Nanobody replacements against a Streptomyces RICIN domain-containing protein

Target, a RICIN domain-containing protein from Streptomyces: MPAVLAGGVYRLICAQSGKALDNGNIGNDGSPIIQSTANGGSPQQWTVTDLGHGYYKLVCVRSGEALDDNNSTSDSGVMVQKTDNGSHQQQWAVTALGNGAFRIINRHSGKALDNANNGADNTQVIQWTPNGGAPQQWNMTKVG

Starting nanobody, numbered sequentially rather than by an antibody scheme: EVQLVESGGGLVQAGGSLRLSCVASGIDVSRVLIAWYRQPPGNERDWVATIFRGNTNYADSVKGRFTVSRDNAKNTLYLQMNSLEPEDTATYYCWDNRNNIWGQGTLVTVSS

Folding the sequences together gives this model.
Amino acid sequence: MPAVLAGGVYRLICAQSGKALDNGNIGNDGSPIIQSTANGGSPQQWTVTDLGHGYYKLVCVRSGEALDDNNSTSDSGVMVQKTDNGSHQQQWAVTALGNGAFRIINRHSGKALDNANNGADNTQVIQWTPNGGAPQQWNMTKVG
Amino acid sequence: EVQLVESGGGLVQAGGSLRLSCVASGIDVSRVLIAWYRQPPGNERDWVATIFRGNTNYADSVKGRFTVSRDNAKNTLYLQMNSLEPEDTATYYCWDNRNNIWGQGTLVTVSS
């Protein structure tokens, strides 16, 4: 059976860039989620809650807001933070890949969390058709 | 060396339209992530739109009303703003993600 992700606070590091999923250190609803050099700060800490049936909610510690697909089903759609509303846009299938990393698939769009194949800080994180590549592989480390 | 200069702001009636320009130097706008942000009076900067690799993304509050485009020959981005509302009143900035450089901004005031 694939590993079941325990609830708790995680840091998510993209395998392609080595950078952390980060809320931009901003509390504004609808703000883009980015990648940034890992620093252990609350913008890069995500409370992961098991919702059952293989789905999870990811809530940024800094903002209290949920990772959300911006109501998009398109490739290159930018991921945002929004008030937790229980919608499928905020539910994520988190599946172990067998190499220590995870793929993270949005329930609404069926698309994978993806760093746009870009190594730069402040790159806006997107969704993209699942392809198993390093931009879609996330190392999740429990930090609390 | 990297500079972004916004222009095209002004006073407009609700329901009106404006086109903002962001002229870049020191970077190639076709190769970098450029975003439009806005700062309403007394508030933090809010994301408006992004263009990267020919793909555009919009905040919910502006979807269907605002369009971002690019003229590579002029190294310029545009923000076409239609159906403007008083809530769109803000200083509008373009942002170069790669160098973390902001323009100086252009003020848009939408009156009722």
């Amino acid at each position: 059976m694939p590993a079941v992700l325990a609830g708790g606070v995680y840091r998510l590091i993209c395998a392609q860039s080595g950078k952390a999923l980060d809320n931009g250190n901003i509390g504004n609803d609808g703000s883009p989620i980015i990648q940034s050099t890992a620093n252990g700060g609350s913008p890069q800490q995500w409370t992961v809650t098991d919702l059952g049936h293989g789905y999870y909610k990811l809530v940024c510690v800094r903002s209290g807001e949920a990772l959300d697909d911006n109501n998009s089903t398109s490739d290159s759609g930018v991921m945002v933070q929004k008030t937790d509303n229980g919608s499928h846009q905020q539910q994520w299938a988190v599946t172990a890949l067998g190499n220590g990393a995870f793929r993270i698939i949005n329930r609404h769009s069926g698309k994978a969390l993806d760093n746009a194949n870009n190594g730069a800080d402040n790159t806006q994180v997107i969704q993209w058709t699942p392809n198993g590549g390093a931009p879609q592989q996330w190392n999740m480390t429990k930090v609390g | 060396e990297v500079q972004l200069v916004e222009s095209g702001g002004g006073l407009v009636q609700a329901g009106g339209s404006l086109r903002l320009s962001c002229v870049a130097s020191g970077i190639d706008v076709s190769r970098v992530l450029i975003a439009w942000y806005r700062q309403p009076p007394g508030n933090e900067r809010d994301w408006v739109a992004t263009i990267f690799r020919g793909n555009t993304n919009y905040a919910d509050s502006v979807k269907g009303r605002f369009t971002v485009s690019r003229d590579n020959a002029k190294n310029t981005l545009y923000l076409q703003m239609n159906s403007l509302e008083p809530e769109d009143t803000a200083t509008y900035y373009c942002w170069d993600n790669r160098n973390n450089i902001w323009g100086q901004g252009t003020l848009v005031t939408v009156s009722s």

All structures here are computer models, and every effect on binding is predicted from them rather than measured.

1. Predicted engagement of the target by the p.Leu33Gln, p.Phe52Ile, p.Asn57Ser mutant intensifies relative to the start. In CDR1, Leu33 only rests against target Gln124, whereas the Gln33 amide hydrogen-bonds to its backbone. In CDR2, Phe52 grazes target Ala116 and Asn118, while Ile52 settles against target Ser76. Ser57 keeps the bond to the target's Val78 backbone but gives up the one to Ser76. Elsewhere, binder Tyr37 gains a bond to target Gln124, and binder Asn55 and Asn97 lose bonds to target Ser76 and Asp121, respectively. No single replacement can be credited, and all three carry forward.

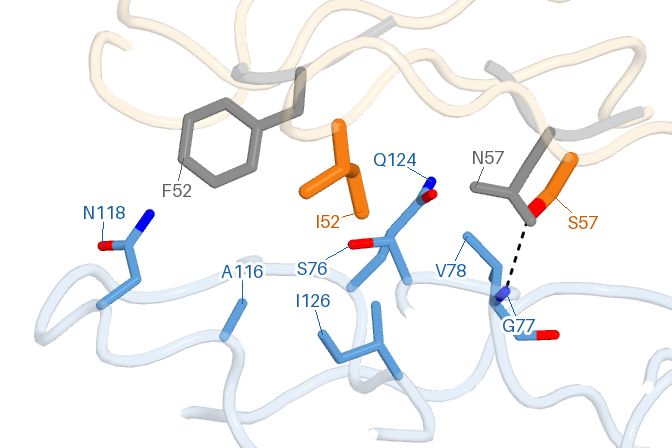
Binder p.Asn57Ser and p.Phe52Ile near target Ser76, Val78 and Ala116, with old side chains gray, new ones orange and target residues blue. Here and below, any dashes link polar atoms that lie close in one sampled model; the discussion ignores those that don't recur across predictions.

2. Bottom line on p.Asn55Val with p.Asn100Thr: improved predicted binding. In CDR2, Val55 gives up asparagine's hydrogen bond to the target's Asp75 backbone but still lies against target Ser76. In CDR3, Asn100 has no lasting contact, while Thr100 brushes target Asn122. Compact, branched side chains may suit these target loops, though their separate effects are unknown. Both are kept.

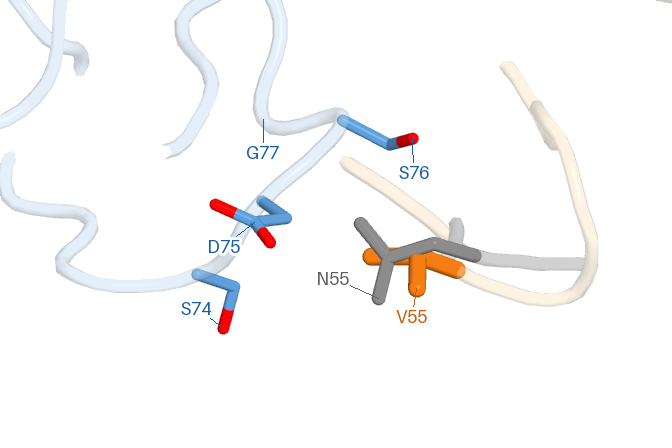
Binder p.Asn55Val beside target Ser74, Asp75, Ser76 and Gly77.

3. Predicted binding verdict, p.Val55Leu in the binder: much worse than the best design so far. Valine contacts only target Ser76, while the longer leucine also reaches target Asp75 and Trp128. More contact evidently need not mean a better fit, perhaps because leucine crowds the loop or shields the aspartate from water. Val55 stays.

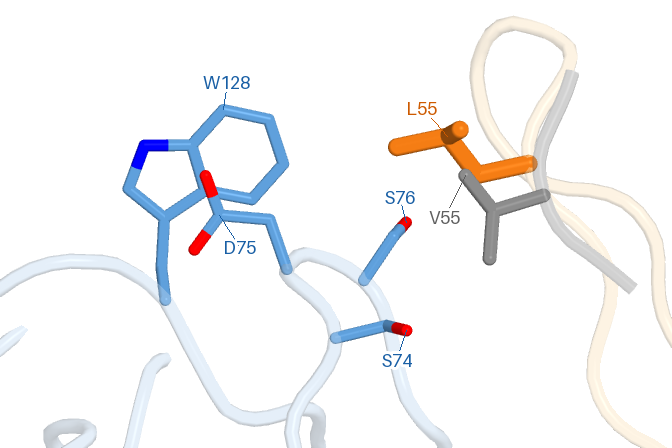
Binder p.Val55Leu with target Asp75, Ser76 and Trp128.

4. Carrying p.Ala35Leu and p.Val55His, the binder is expected to attach far less firmly. Beforehand, Ala35 in CDR1 just reaches target Gln124, and Val55 rests on target Ser76. The mutant cannot be placed reliably, so its contacts are unknown. Excess bulk would fit the leucine result at binder position 55, but either replacement could be responsible. Neither is kept.

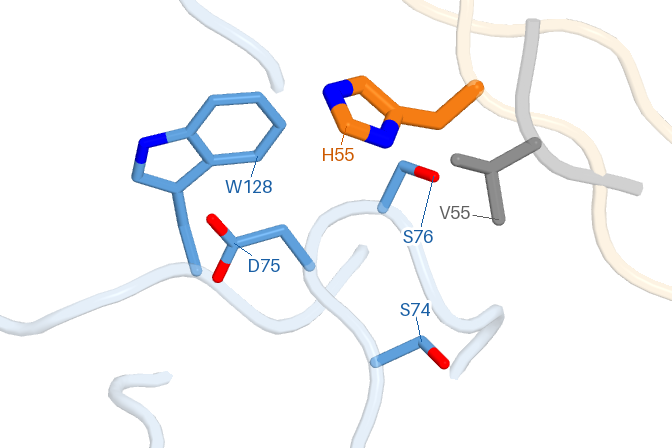
Binder p.Val55His near target Asp75, Ser76 and Trp128.

5. The p.Gln33Asn, p.Ser57Arg mutant is one to drop, with far worse predicted binding. In the best design so far, Gln33 and Ser57 bond to the target backbone at Gln124 and Val78, respectively. No dependable arrangement emerges for the mutant. The shorter asparagine might fall short of its partner, or arginine might not fit where serine does.

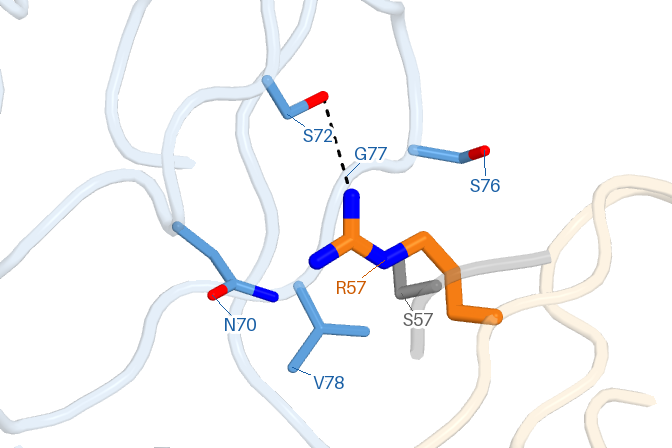
Binder p.Ser57Arg among target Asn70, Ser76, Gly77 and Val78.

6. The p.Tyr58Ser replacement boosts predicted affinity for the target. This CDR2 position bonds to target Asn70 through its own backbone, both before and after the ring is removed. Binder Lys63 gains a further bond to target Asn70, while binder Asn97 stops resting on target Asn122. The smaller residue may let the neighboring framework settle better, but its own contacts do not explain the gain. Ser58 carries forward.

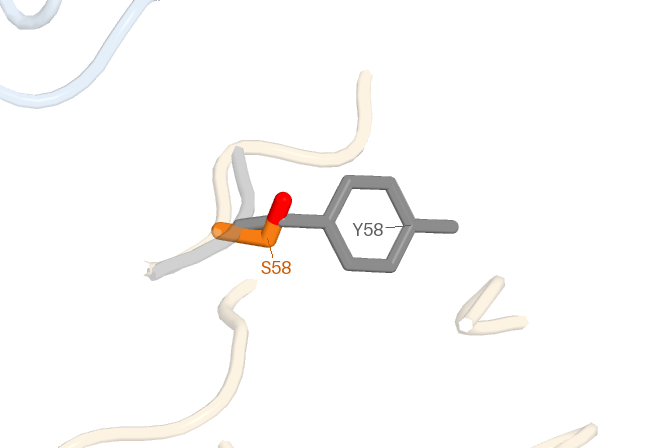
Binder p.Tyr58Ser, with no target residue close enough to draw.

7. Modelled engagement of the target by the p.Ile52Phe, p.Ser58Arg, p.Asn97Asp mutant wanes sharply. Before the change, Ile52 meets target Ser76, the Ser58 backbone bonds to target Asn70, and Asn97 in CDR3 bonds to target Thr123. Afterward, the binder has no trustworthy placement. Added bulk in CDR2 and a negative charge near target Asp121 are both possible causes. None of the replacements is kept.

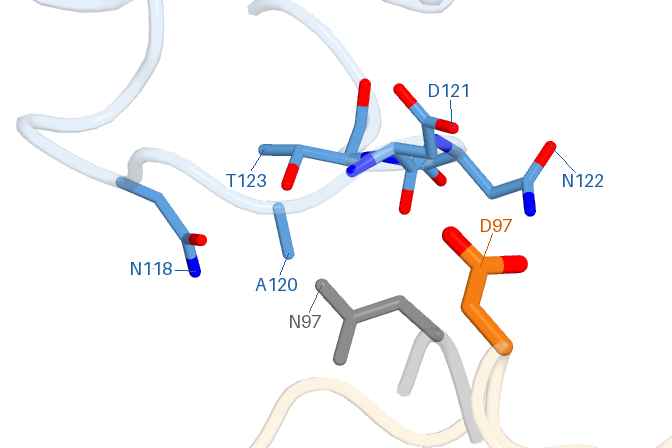
Binder p.Asn97Asp, laid onto the earlier design's pose, near target Asp121, Asn122 and Thr123.

8. Bottom line on p.Thr50Leu, p.Ser57Trp and p.Asn97Gln: much poorer predicted binding. Thr50 in CDR2 fits against target Val78 and Gln124 and hydrogen-bonds to the latter, which a leucine side chain cannot do. Tryptophan may also be too large for the place Ser57 occupies beside target Val78. These are inferences, since the mutant yields no reliable complex, and the fate of binder Asn97's bond to target Thr123 is unknown. The mutant is set aside.

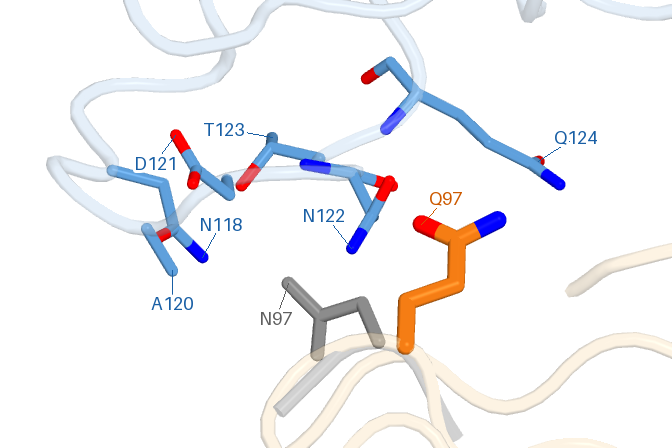
Binder p.Asn97Gln, overlaid on the earlier design's pose, with target Asn122, Thr123 and Gln124.

9. Predicted binding verdict, p.Asn97Gln alone in the binder: about steady. Gln97 preserves the bond to target Thr123, leans on target Asn122 and bonds to it through its own backbone. The added contacts bring no clear benefit, so Asn97 stays. This tolerance suggests that the loss in mutant 8 involves binder position 50, 57 or both.

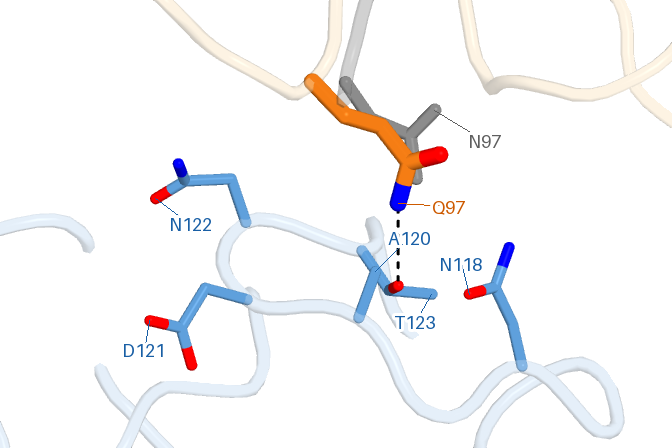
Binder p.Asn97Gln beside target Asp121, Asn122 and Thr123.

10. Carrying p.Ile52Leu and p.Ser58Thr, the binder is predicted to attach less firmly. Leu52 retains the contact with target Ser76 and adds target Ile126, while Thr58 keeps the backbone bond to target Asn70. However, binder Gln33 loses contact with target Thr123, and binder Lys63 loses the bond gained in mutant 6. Small changes of shape may thus unsettle neighboring contacts. Ile52 and Ser58 remain.

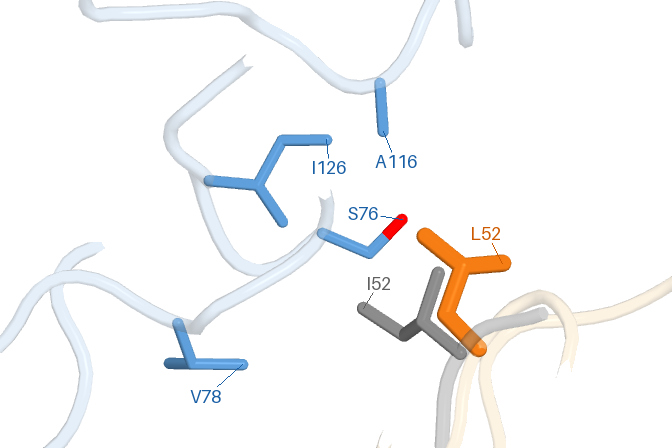
Binder p.Ile52Leu among target Ser76, Val78, Ala116 and Ile126.

11. The p.Arg53Phe, p.Asn97Lys mutant is dropped, as it is computed to bind far worse. In CDR2, Phe53 lies against target Trp128 as arginine does. Lys97 loses the bond to target Thr123 and merely skims the surrounding loop. Binder Trp47 also parts from target Val80, and binder Lys63 loses a bond to target Asn70. The loop may prefer a neutral amide, although the phenylalanine could share the blame.

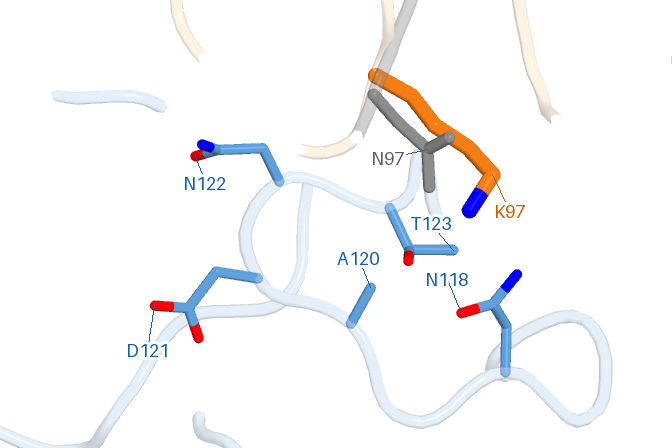
Binder p.Asn97Lys near target Asn118, Asp121, Asn122 and Thr123.

12. The p.Ser58Gly replacement leaves predicted affinity about unchanged. Glycine makes the same backbone bond to target Asn70, so the serine hydroxyl appears dispensable. The gain in mutant 6 therefore probably comes from removing tyrosine. The best design so far retains Ser58.

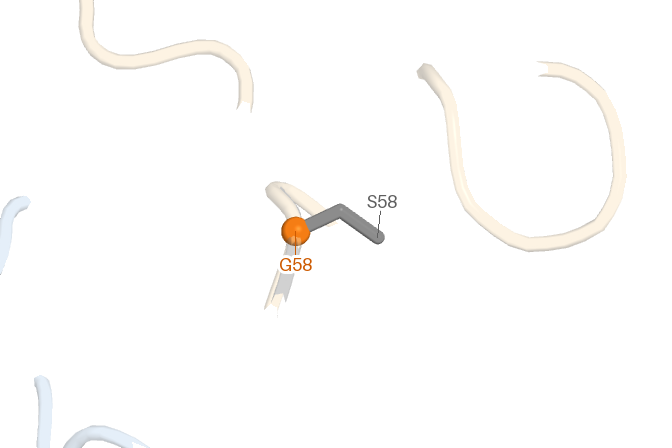
Binder p.Ser58Gly, with no target residue within drawing distance.

13. Predicted engagement of the target by the p.Arg53Lys, p.Asn97Asp, p.Thr100Ile mutant falls steeply. The old residues meet target Trp128, Thr123 and Asn122, respectively, while none of the new ones holds a consistent contact. The binder shifts, and its Tyr37 loses the bond to target Gln124. Asp97 again accompanies a large loss, but again alongside other replacements, so its role is uncertain. None is kept.

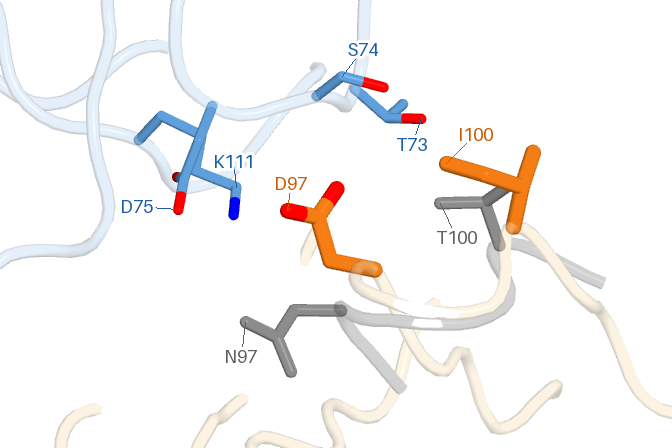
Binder p.Asn97Asp and p.Thr100Ile, with the old binder laid onto the new pose, near target Thr73, Ser74, Asp75 and Lys111.

14. Bottom line on p.Gln33Leu: far poorer predicted binding. Gln33 nestles against target Thr123 and Gln124 and bonds to the latter's backbone, whereas leucine leaves the binder without a convincing placement. The amide's hydrogen bond probably matters. Since the starting design does dock with Leu33, the size of the penalty may depend on the other replacements. Gln33 stays.

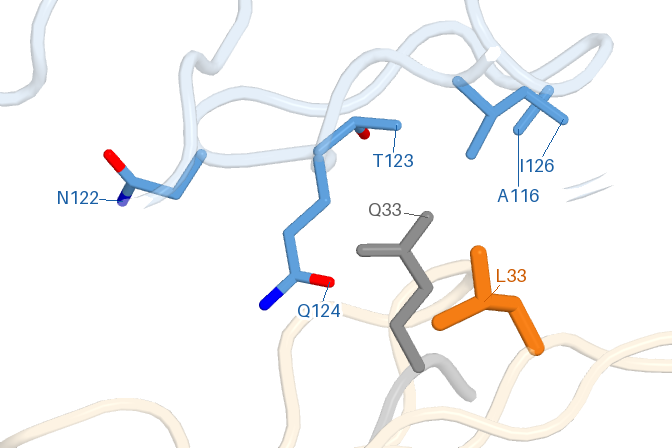
Binder p.Gln33Leu with target Asn122, Thr123, Gln124 and Ile126.

15. Predicted binding verdict, p.Thr50Asp in the binder: greatly worsened. Threonine offers both nonpolar surface for target Val78 and a hydroxyl for target Gln124. With aspartate, no credible complex is found, possibly because burying a charge beside valine is costly. Thr50 stays.

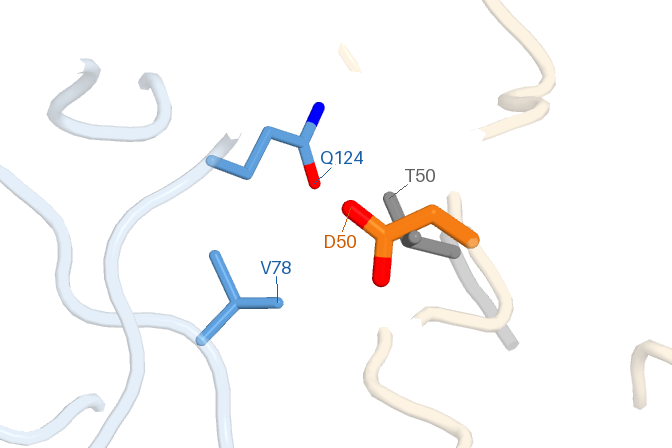
Binder p.Thr50Asp, superimposed on the earlier design's pose, beside target Val78 and Gln124.

The best design overall is mutant 6, which carries p.Leu33Gln, p.Phe52Ile, p.Asn55Val, p.Asn57Ser, p.Tyr58Ser and p.Asn100Thr. It is predicted to bind far better than the start, and its interface is modelled with confidence.

Final sequence: EVQLVESGGGLVQAGGSLRLSCVASGIDVSRVQIAWYRQPPGNERDWVATIIRGVTSSADSVKGRFTVSRDNAKNTLYLQMNSLEPEDTATYYCWDNRNTIWGQGTLVTVSS

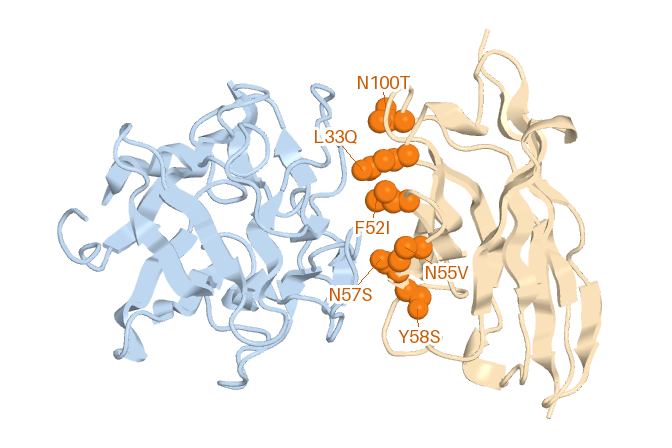
The whole final complex, with the target pale blue, the binder pale orange and side chains that differ from the start as orange spheres.

The predictions favor a binder centered on target Gln124 and Val78. Binder Gln33, Tyr37 and Thr50 supply uncharged hydrogen-bonding groups to target Gln124, with binder Trp95 alongside, and the binder's small Ser57 bonds to the target's Val78 backbone. The framework extends this surface through contacts left untested by replacement: Trp47 covers target Pro32, Val78 and Val80, Asp46 bonds to target Asn28, Lys63 bonds to target Asn70, and Asp60 forms a salt bridge with target Lys82.

Around that center, the models favor binder Ile52 and Val55 against target Ser76, serine or glycine at binder position 58, and asparagine or glutamine at 97 for target Thr123. Binder Arg53 and Thr100 remain against target Trp128 and Asn122. Single replacements argue against leucine at binder positions 33 and 55, aspartate at 50 and tyrosine at 58. Bulky residues at 35 or 57 and a charge at 97 also look unfavorable, though that evidence comes only from combined replacements.